What a helix tryptophan and its neighbors ask of a nanobody

The target site examined here contains a single tryptophan. It sits on a helix of a DUF3572 family protein from Phaeovulum, close to a greasy patch of leucines, alanines and phenylalanines, with a few acidic residues nearby. The binder is a nanobody, which meets the site mainly through its three variable loops, CDR1, CDR2 and CDR3. Every structure and outcome below is computed, a structure prediction model's view of the interface and not a lab result.

Target sequence: MRIGQDTAEDLAASATIWLAGDPEIAGGFLSATGLAPEDLAQVAGDRGFLLAVLDYLLQRDDWVLAFARDQGIDPALPMLARQVLAGRAGMNWT

Starting nanobody sequence: QVQLVESGGGLVQAGGSLRLSCAVSGRTSDIQALGWFRQAPGKEREFVATISWLFEGTLYADSVKGRFTISRDTAKNMVFLQMNSLKIEDTALYYCAVALQGRNPNPRLPSSYDYWGQGTQVTVSS

In silico complex, binder last:
């Protein structure tokens, strides 16, 4: 299964919206990344922010499954999106 | 208990620009996302764009990428849709809609949104 850059960015944006829908998950993301709420406008949409969103989602299989169900997508797609956004770093899997 | 009022619609020639506004009032503390949708006569309501309320992440329909920009003024509880390079196909009634937290919605689906405005008409002429 292959996805393009635009699709990967759209998946990461969808994940951003999904994480924000649960206050405990959203709070955990801010805590884990060290981002303050006032910093979000400066980083929203940046590749690094989108990678952090996907990395956080991918820590929990139940979140990945719930996200995929909510979006109507294959649950393998969040990891593929993360790999595409990471570029060369993602391509060096062992 | 959320009220949404769209404004800024009108008649514009193809290639022109409009900026839509959505004023959000009532209980805003539980909002997850605000989306823009549009409906042309005889068609189903179509996703245009959405913005996350907390993270301000954005998502766009393929048909509007690069031409439309969604943004938010948090101080005034306003969301905007800047529409550039307008095409005749963009003619529709434009709605803003709000999804509440705890729903984990698919932002592309109208069924994921809990409150809707009454719409503002955008008409693009040749």
């Amino acid at each position: 299964m292959r996805i393009g850059q635009d699709t990967a960015e759209d998946l990461a944006a969808s994940a951003t919206i999904w994480l924000a829908g649960d206050p405990e998950i959203a709070g955990g993301f801010l805590s884990a990344t060290g981002l303050a709420p006032e910093d979000l406008a400066q980083v929203a949409g940046d590749r690094g922010f989108l990678l952090a969103v996907l990395d956080y989602l991918l820590q929990r299989d139940d979140w990945v499954l719930a996200f995929a169900r909510d979006q109507g997508i294959d649950p393998a797609l969040p990891m593929l999106a993360r790999q595409v956004l990471a570029g060369r770093a993602g391509m060096n899997w062992t | 208990q959320v009220q949404l009022v769209e404004s800024g619609g009108g008649l514009v020639q193809a290639g022109g620009s409009l900026r839509l506004s959505c004023a959000v009032s009532g209980r805003t503390s539980d909002i997850q996302a605000l989306g823009w949708f549009r409906q042309a006569p005889g068609k189903e309501r179509e996703f245009v764009a959405t913005i996350s309320w907390l993270f301000e992440g954005t998502l766009y329909a393929d048909s509007v990428k690069g031409r439309f920009t969604i943004s938010r003024d948090t101080a005034k509880n306003m969301v905007f849709l800047q529409m550039n390079s307008l095409k005749i196909e963009d003619t529709a009634l434009y709605y803003c809609a709000v999804a509440l937290q705890g729903r984990n919605p698919n932002p592309r689906l109208p069924s994921s949104y809990d409150y809707w405005g009454q719409g503002t008409q955008v008409t693009v002429s040749s």

Numbering simply counts along each chain, so the nanobody numbers follow no antibody scheme. The tryptophan is the target's W18. In the starting model, the binder's N104 in CDR3 lay against it, while F55 in CDR2 reached into the greasy patch around L19, L30, L40 and F49. Q32 in CDR1 hydrogen-bonded to the backbone of the target's I17, and G102 in CDR3 paired backbone to backbone with the target's G21. The binder's K65, in the framework, formed a salt bridge with the target's D10. Each mutant was built on the current lead, meaning the best design so far, and compared with it.

If you made P107→A in this binder, predicted binding to the target went up, and by a large margin. Position 107 is in CDR3, where the proline rested against the target's I17. The smaller alanine still did so. The contacts therefore don't explain the size of the gain. The mutant became the current lead, carrying A107.

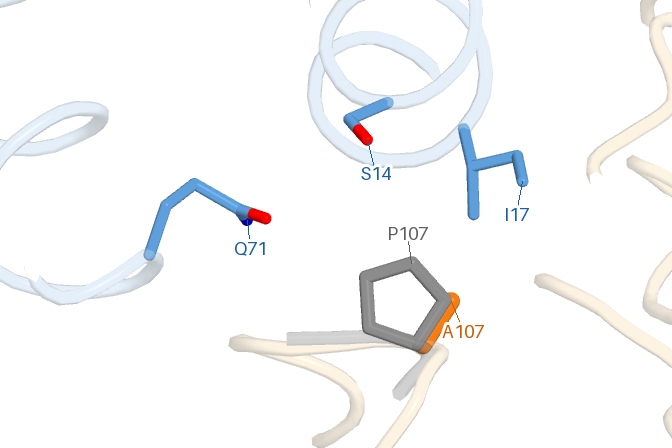
Close-up of P107→A near the target's S14, I17 and Q71, with the old side chain in gray, the new one in orange and the target's residues in blue. These views use one predicted model apiece and draw its polar contacts as dashes; the discussion ignores those that don't recur across predictions.

The predicted binding outcome for P105→E, with the current lead as the point of comparison, was a large loss. P105, also in CDR3, touched the target's D70 and used its own backbone to hydrogen-bond with Q71. The glutamate kept both contacts, but S52 lost its touch on I17 and Q101 lost its hydrogen bond to the backbone of A20. A likely reason is charge: the substitution set a negative side chain beside the negative D70. P105 stayed.

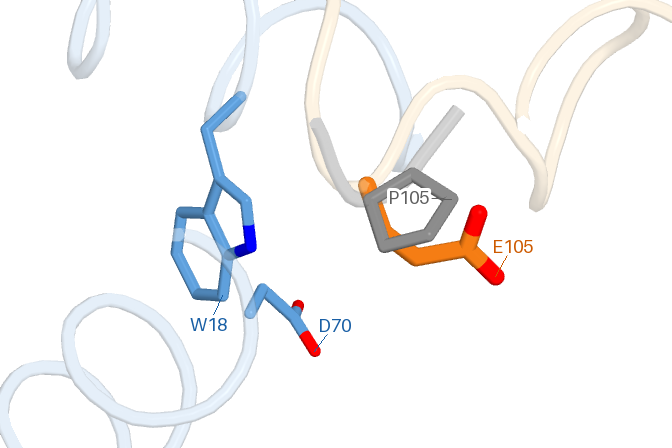
Close-up of P105→E with the target's W18 and D70.

My guess is that L59→N strongly weakens binding, since the predicted drop was large. L59 sits in CDR2, and its greasy side chain lay against the target's D10 and I17. For the asparagine mutant the model gave no pose it could trust, so there are no new contacts to read. The loss probably reflects swapping greasy bulk for a smaller, polar group. The lead kept L59.

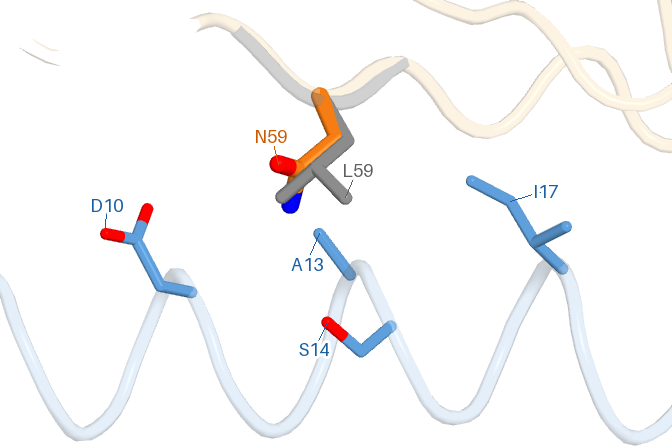
Close-up of L59→N, laid onto the earlier design's pose, with the target's D10, A13, S14 and I17.

Introduced into the current lead, N106→D produced a large predicted loss in binding to the target. N106, in CDR3, made only slight contact with the target's D70 and Q71, and the aspartate made the same slight contact. What changed was charge. A neutral side chain became a negative one near D70, and repulsion between the two may account for the drop. N106 was retained.

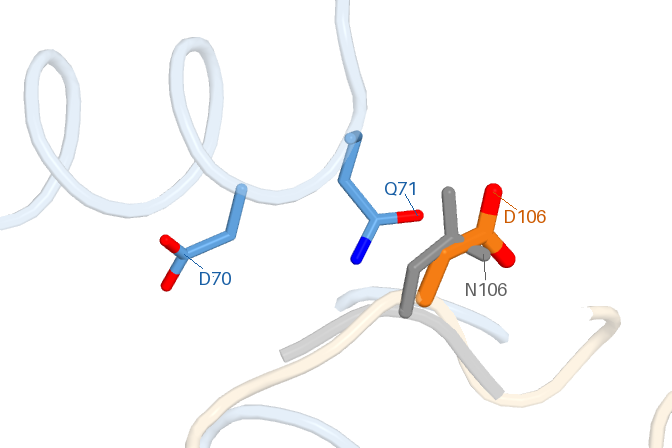
Close-up of N106→D with the target's D70 and Q71.

If you made F55→S in this binder, predicted binding went down, again by a large margin. F55, in CDR2, had the widest reach of any binder side chain, touching the target's T16, L19, A20, A26, F29, L30, L40 and F49. With serine there, the model offered no dependable pose. Serine is small and polar, so it could hardly be expected to fill the space of an aromatic ring among greasy neighbors. F55 remained in the lead.

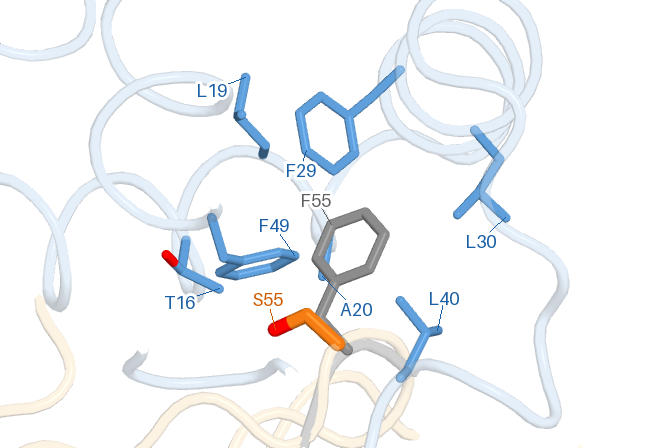
Close-up of F55→S, laid onto the earlier design's pose, with the target's T16, L19, A20, F29, L30, L40 and F49.

The predicted outcome for G102→L, set against the current lead, was a large loss. G102, in CDR3, paired backbone to backbone with the target's G21. The leucine lost that pairing and only grazed G21. Elsewhere, Q32 lost its hydrogen bond to the backbone of I17, S52 its contact with I17, and L59 its contact with D10. The added side chain was probably too bulky for so close an approach. The lead kept G102.

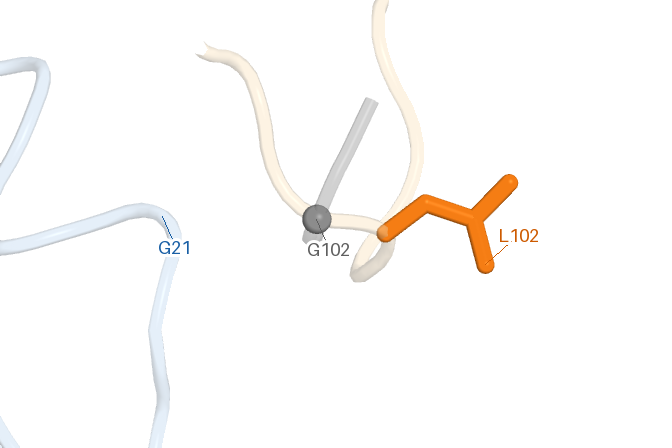
Close-up of G102→L with the target's G21.

My guess is that Q32→N + G57→I strengthens binding; the predicted gain was clear, though not among the largest. In CDR1, the glutamine had hydrogen-bonded to the backbone of I17. The shorter asparagine bonded to the backbones of both I17 and G21, and still lay against A20 and G21. In CDR2, glycine had offered almost nothing, whereas isoleucine met the target's A13, T16, A44 and F49, a mostly greasy set that suits it. L54 now met L40, R103 paired backbone to backbone with G21, and N104 settled on W18. S52 lost I17, and F55 lost A26 and L30. The two substitutions were made together, so neither can claim the gain. The new lead carried N32, I57 and A107.

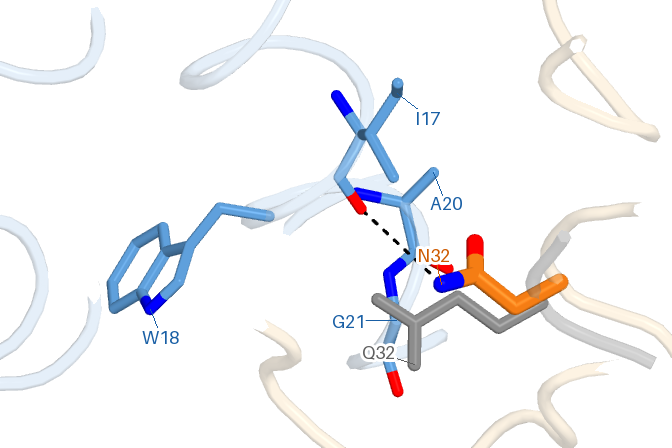
Close-up of Q32→N with the target's I17, W18, A20 and G21.

Introduced into the current lead, D30→S + A99→S produced no net change in predicted binding. D30 is in CDR1 and A99 in CDR3, and neither had a steady contact with the target before or after. With nothing at the interface altered, a flat result is unsurprising. The lead stayed as it was.

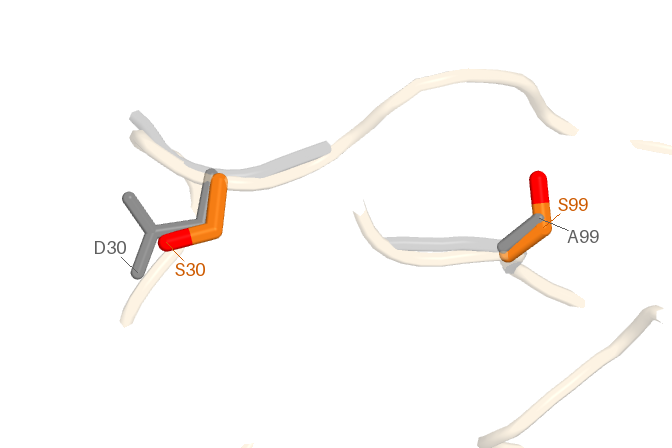
Close-up of D30→S + A99→S, where no target residue is close enough to be drawn.

If you made N32→W + N104→W in this binder, predicted binding went down by a large margin. W32 still lay against A20 and G21 but lost the hydrogen bonds to the backbones of I17 and G21. W104 kept its contact with the target's W18 and added I25. R108, in CDR3, exchanged its salt bridge with D10 for a hydrogen bond to S14. The lost polar contacts at 32 may have cost more than the extra aromatic surface returned, but the pair cannot be separated here. The lead kept both asparagines.

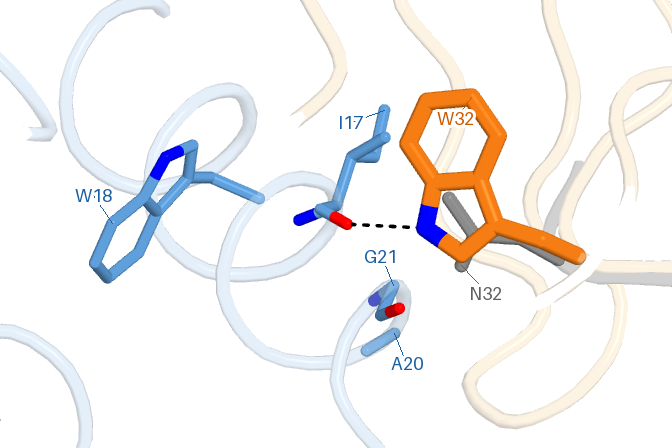
Close-up of N32→W with the target's I17, W18, A20 and G21.

The predicted outcome for N32→G, compared with the current lead, was a large loss, and this time position 32 was changed alone. Glycine has no side chain to bond or pack with, and no steady contact with the target remained there. N104 also lost W18, and R108 lost its salt bridge with D10, while P105 gained a contact with D70. The likeliest reason is the missing polar side chain. N32 stayed.

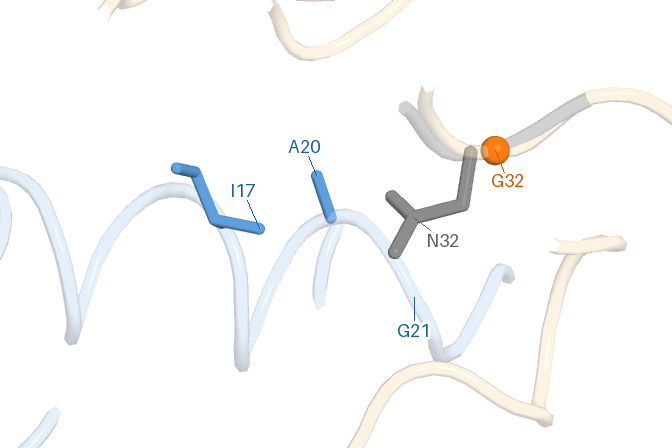
Close-up of N32→G with the target's I17, A20 and G21.

My guess is that L54→I + E56→D leaves binding unchanged, as the prediction showed no real difference. Both positions are in CDR2. L54 had rested on the target's L40, and isoleucine made only light contact with A20 and L40. E56 had lightly touched A41 and A44, as did the aspartate. P105 gained D70 while N104 lost W18. Each swap kept the character of its side chain, greasy for greasy and acidic for acidic, which may be why little moved. The lead was not replaced.

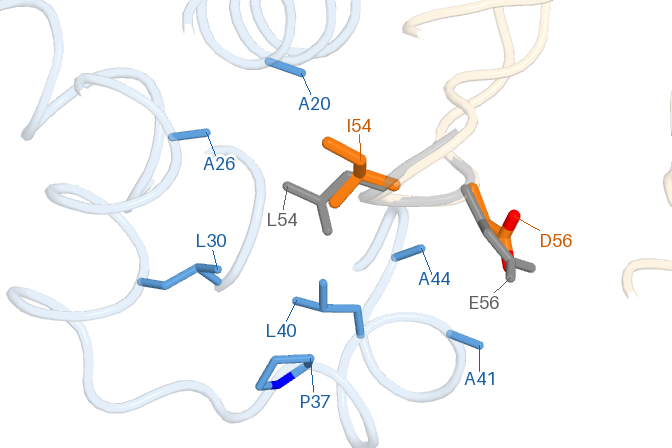
Close-up of L54→I + E56→D with the target's A20, A26, L30, P37, L40, A41 and A44.

Introduced into the current lead, L59→T + N104→Y produced a large predicted loss. L59 had packed against D10, A13 and I17, and the smaller, more polar threonine only brushed them. Y104 made slight contact with W18 and D70, in place of the asparagine's firmer contact with W18. N32 lost its bond to the backbone of G21, and R103 its backbone pairing there. The result agrees with the earlier loss from asparagine at 59, but tyrosine's share is unknown. Both original residues stayed.

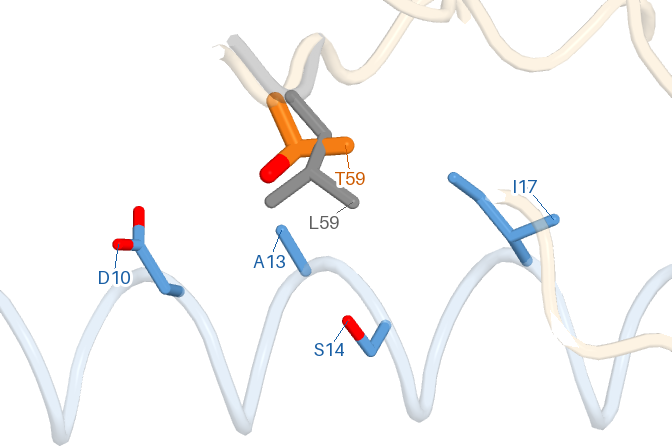
Close-up of L59→T with the target's D10, A13, S14 and I17.

If you made N32→F + Q101→S in this binder, predicted binding went down, this time by a moderate amount. F32 still lay against A20 and G21, but its greasy ring could not replace the hydrogen bonds to the backbones of I17 and G21. S101, in CDR3, kept the glutamine's contact with the target's P23. R108 traded its salt bridge with D10 for a hydrogen bond to S14, R103 lost its pairing with G21, and N104 lost W18, though P105 gained D70. The lost polar contacts at 32 are a plausible cause, not an isolated one. The lead was unchanged.

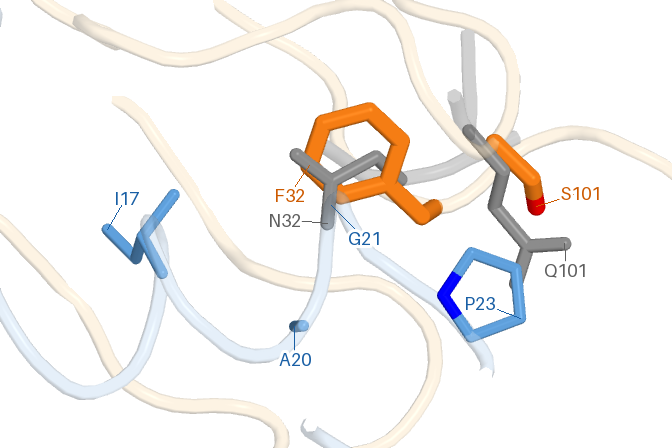
Close-up of N32→F + Q101→S with the target's I17, A20, G21 and P23.

The predicted outcome for N32→V + G102→T, against the current lead, was a loss, plain but not extreme. Valine kept the contact with A20 and G21 without the hydrogen bonds, and threonine gave up the backbone pairing with G21 for a light touch. One substitution removed a polar group and the other added bulk at a close approach, so either or both may be to blame. N32 and G102 stayed.

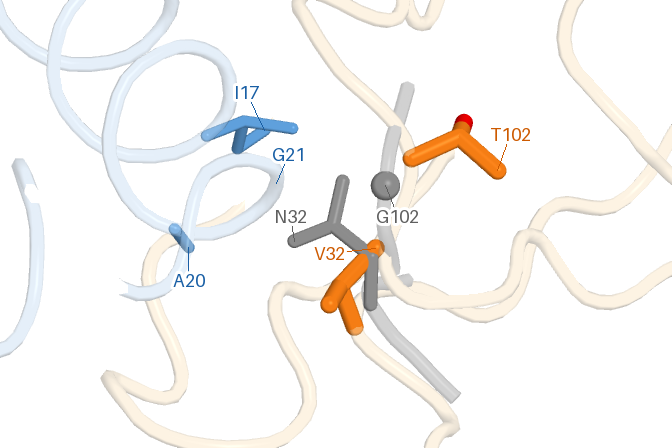
Close-up of N32→V + G102→T with the target's I17, A20 and G21.

My guess is that F55→L weakens binding, with a predicted loss that was clear but smaller than serine's at the same position. F55 had touched T16, L19, A20, F29, L40 and F49, whereas leucine kept only L40. L54 lost L40, R103 lost its pairing with G21, and R108 swapped its salt bridge with D10 for a hydrogen bond to S14. Leucine is greasy but smaller than phenylalanine and has no ring, which probably left the patch less well covered. F55 was kept.

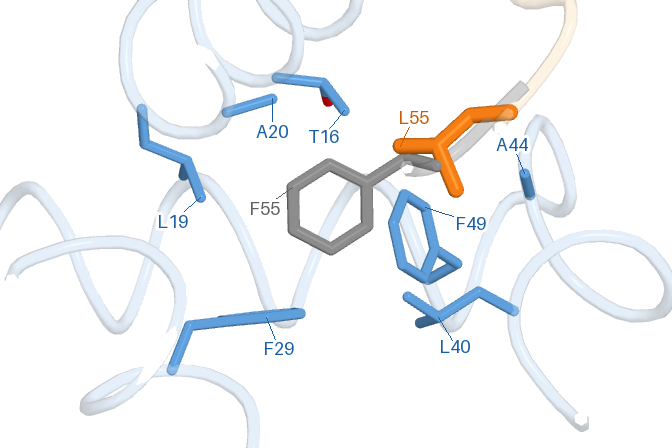
Close-up of F55→L with the target's T16, L19, A20, F29, L40, A44 and F49.

Introduced into the current lead, I57→V + N104→R produced a clear predicted gain in binding. V57 stayed greasy and met A13, T16, F49 and L50, giving up A44. R104 kept its place on W18 and added a salt bridge with the target's D22, a natural match of opposite charges. N32 lost its bond to the backbone of G21 but kept the one to I17. The salt bridge is an appealing reason, yet the pair was never split. The new lead carried N32, V57, R104 and A107.

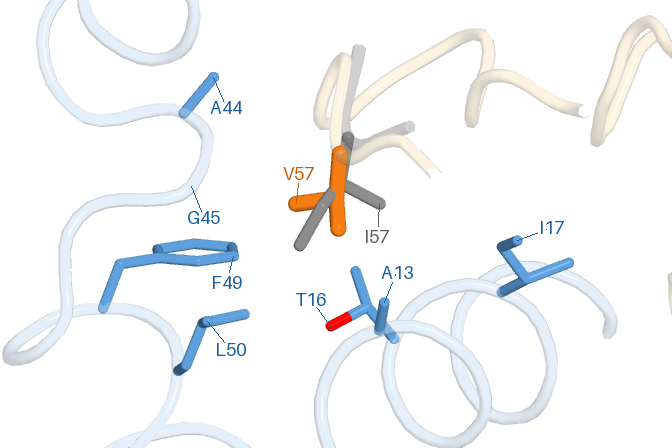
Close-up of I57→V with the target's A13, T16, I17, A44, G45, F49 and L50.

If you made L54→G + V57→L in this binder, predicted binding went down by a large margin. G54 barely met L40, where leucine had rested firmly. L57 touched A13, T16, A44 and L50 but lost F49. L59 gained A13, S14 and I17, while F55 lost L19 and F29, and Q101 lost P23. Removing the greasy side chain at 54 may have hurt, but the change at 57 came with it. The lead kept L54 and V57.

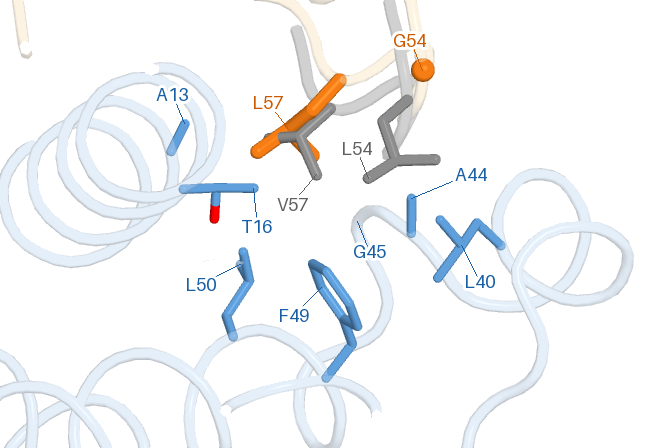
Close-up of L54→G + V57→L with the target's A13, T16, L40, A44, G45, F49 and L50.

The predicted outcome for L59→A, compared with the current lead, was a large loss. Leucine had packed against D10, and alanine only skimmed A13. Q101 also lost P23. Alanine is nonpolar, so polarity cannot be the whole story at 59; the missing bulk probably matters too. L59 stayed.

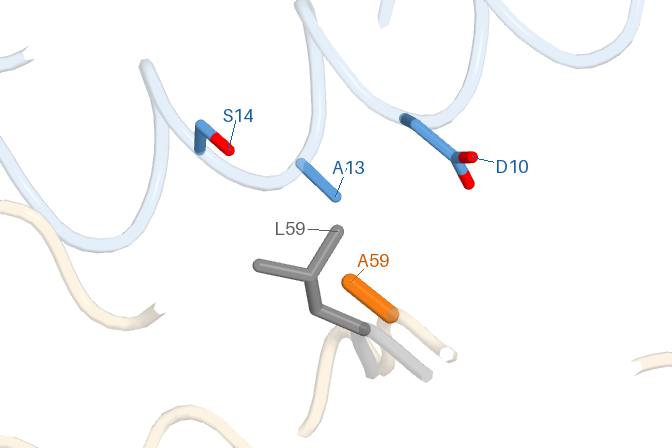
Close-up of L59→A with the target's D10, A13 and S14.

My guess is that P105→R leaves binding unchanged, since the predicted difference was negligible. The backbone hydrogen bond to Q71 survived, as it had with glutamate. R104 gained contacts with D22 and I25, without a visible payoff. A positive charge was tolerated at 105 where a negative one was not, in keeping with the acidic D70 nearby. The lead kept P105.

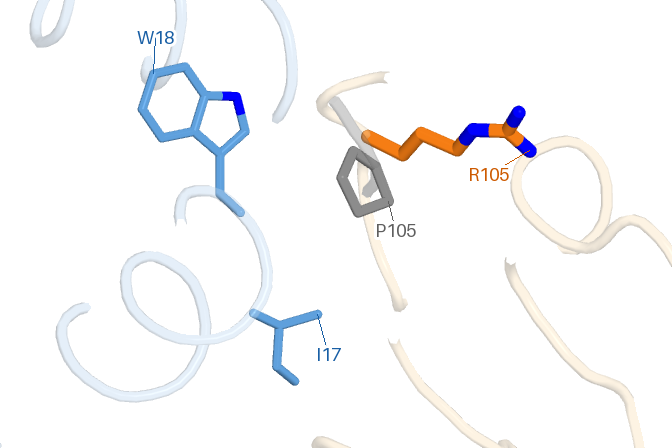
Close-up of P105→R with the target's I17 and W18.

The best design overall was therefore the one carrying Q32→N, G57→V, N104→R and P107→A, predicted to bind far better than the start.

Final nanobody sequence: QVQLVESGGGLVQAGGSLRLSCAVSGRTSDINALGWFRQAPGKEREFVATISWLFEVTLYADSVKGRFTISRDTAKNMVFLQMNSLKIEDTALYYCAVALQGRRPNARLPSSYDYWGQGTQVTVSS

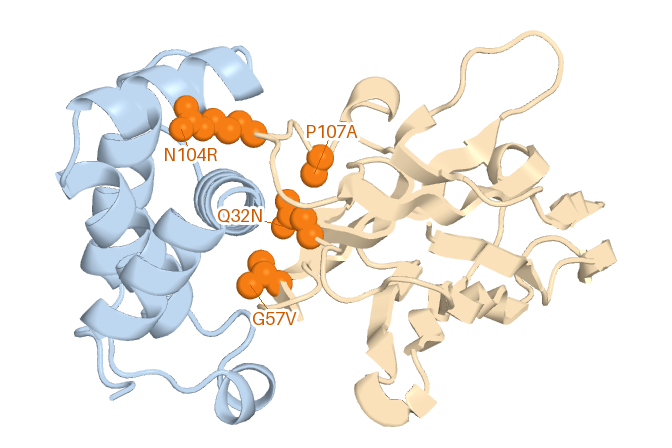
The whole final complex, with the target in pale blue, the binder in pale orange and the side chains that differ from the start as orange spheres.

What do the predictions favor against this target? First, a greasy CDR2. Position 55 called for a large aromatic side chain over the patch formed by L19, F29, L40 and F49, since leucine was worse and serine far worse. Position 59 called for leucine's greasy bulk, as asparagine and alanine each failed alone. Position 57 appeared to suit isoleucine or valine, though both arrived with partners. At 54, isoleucine was tolerated in a pair, while glycine appeared only in a losing one.

Second, close polar contact around I17 and G21. Asparagine at 32 bonded to the target's backbone, and removing its side chain alone was costly. Larger greasy replacements also lost, always in company. Glycine at 102 allowed the backbone pairing with G21; leucine there was costly, and threonine lost in a pair.

Third, attention to charge. The predictions disfavored new negative charge at 105 and 106, near D70, while arginine at 105 was neutral. Arginine at 104 could both rest on W18 and pair with D22, though its own contribution was not isolated. K65 and R108 formed salt bridges with D10 in the final model, and are worth keeping on chemical grounds, although neither was tested. Alanine at 107 was strongly favored for reasons the contacts don't reveal.

In short, the predictions favor keeping the greasy core full, the approach to G21 slim, and negative charge away from D70.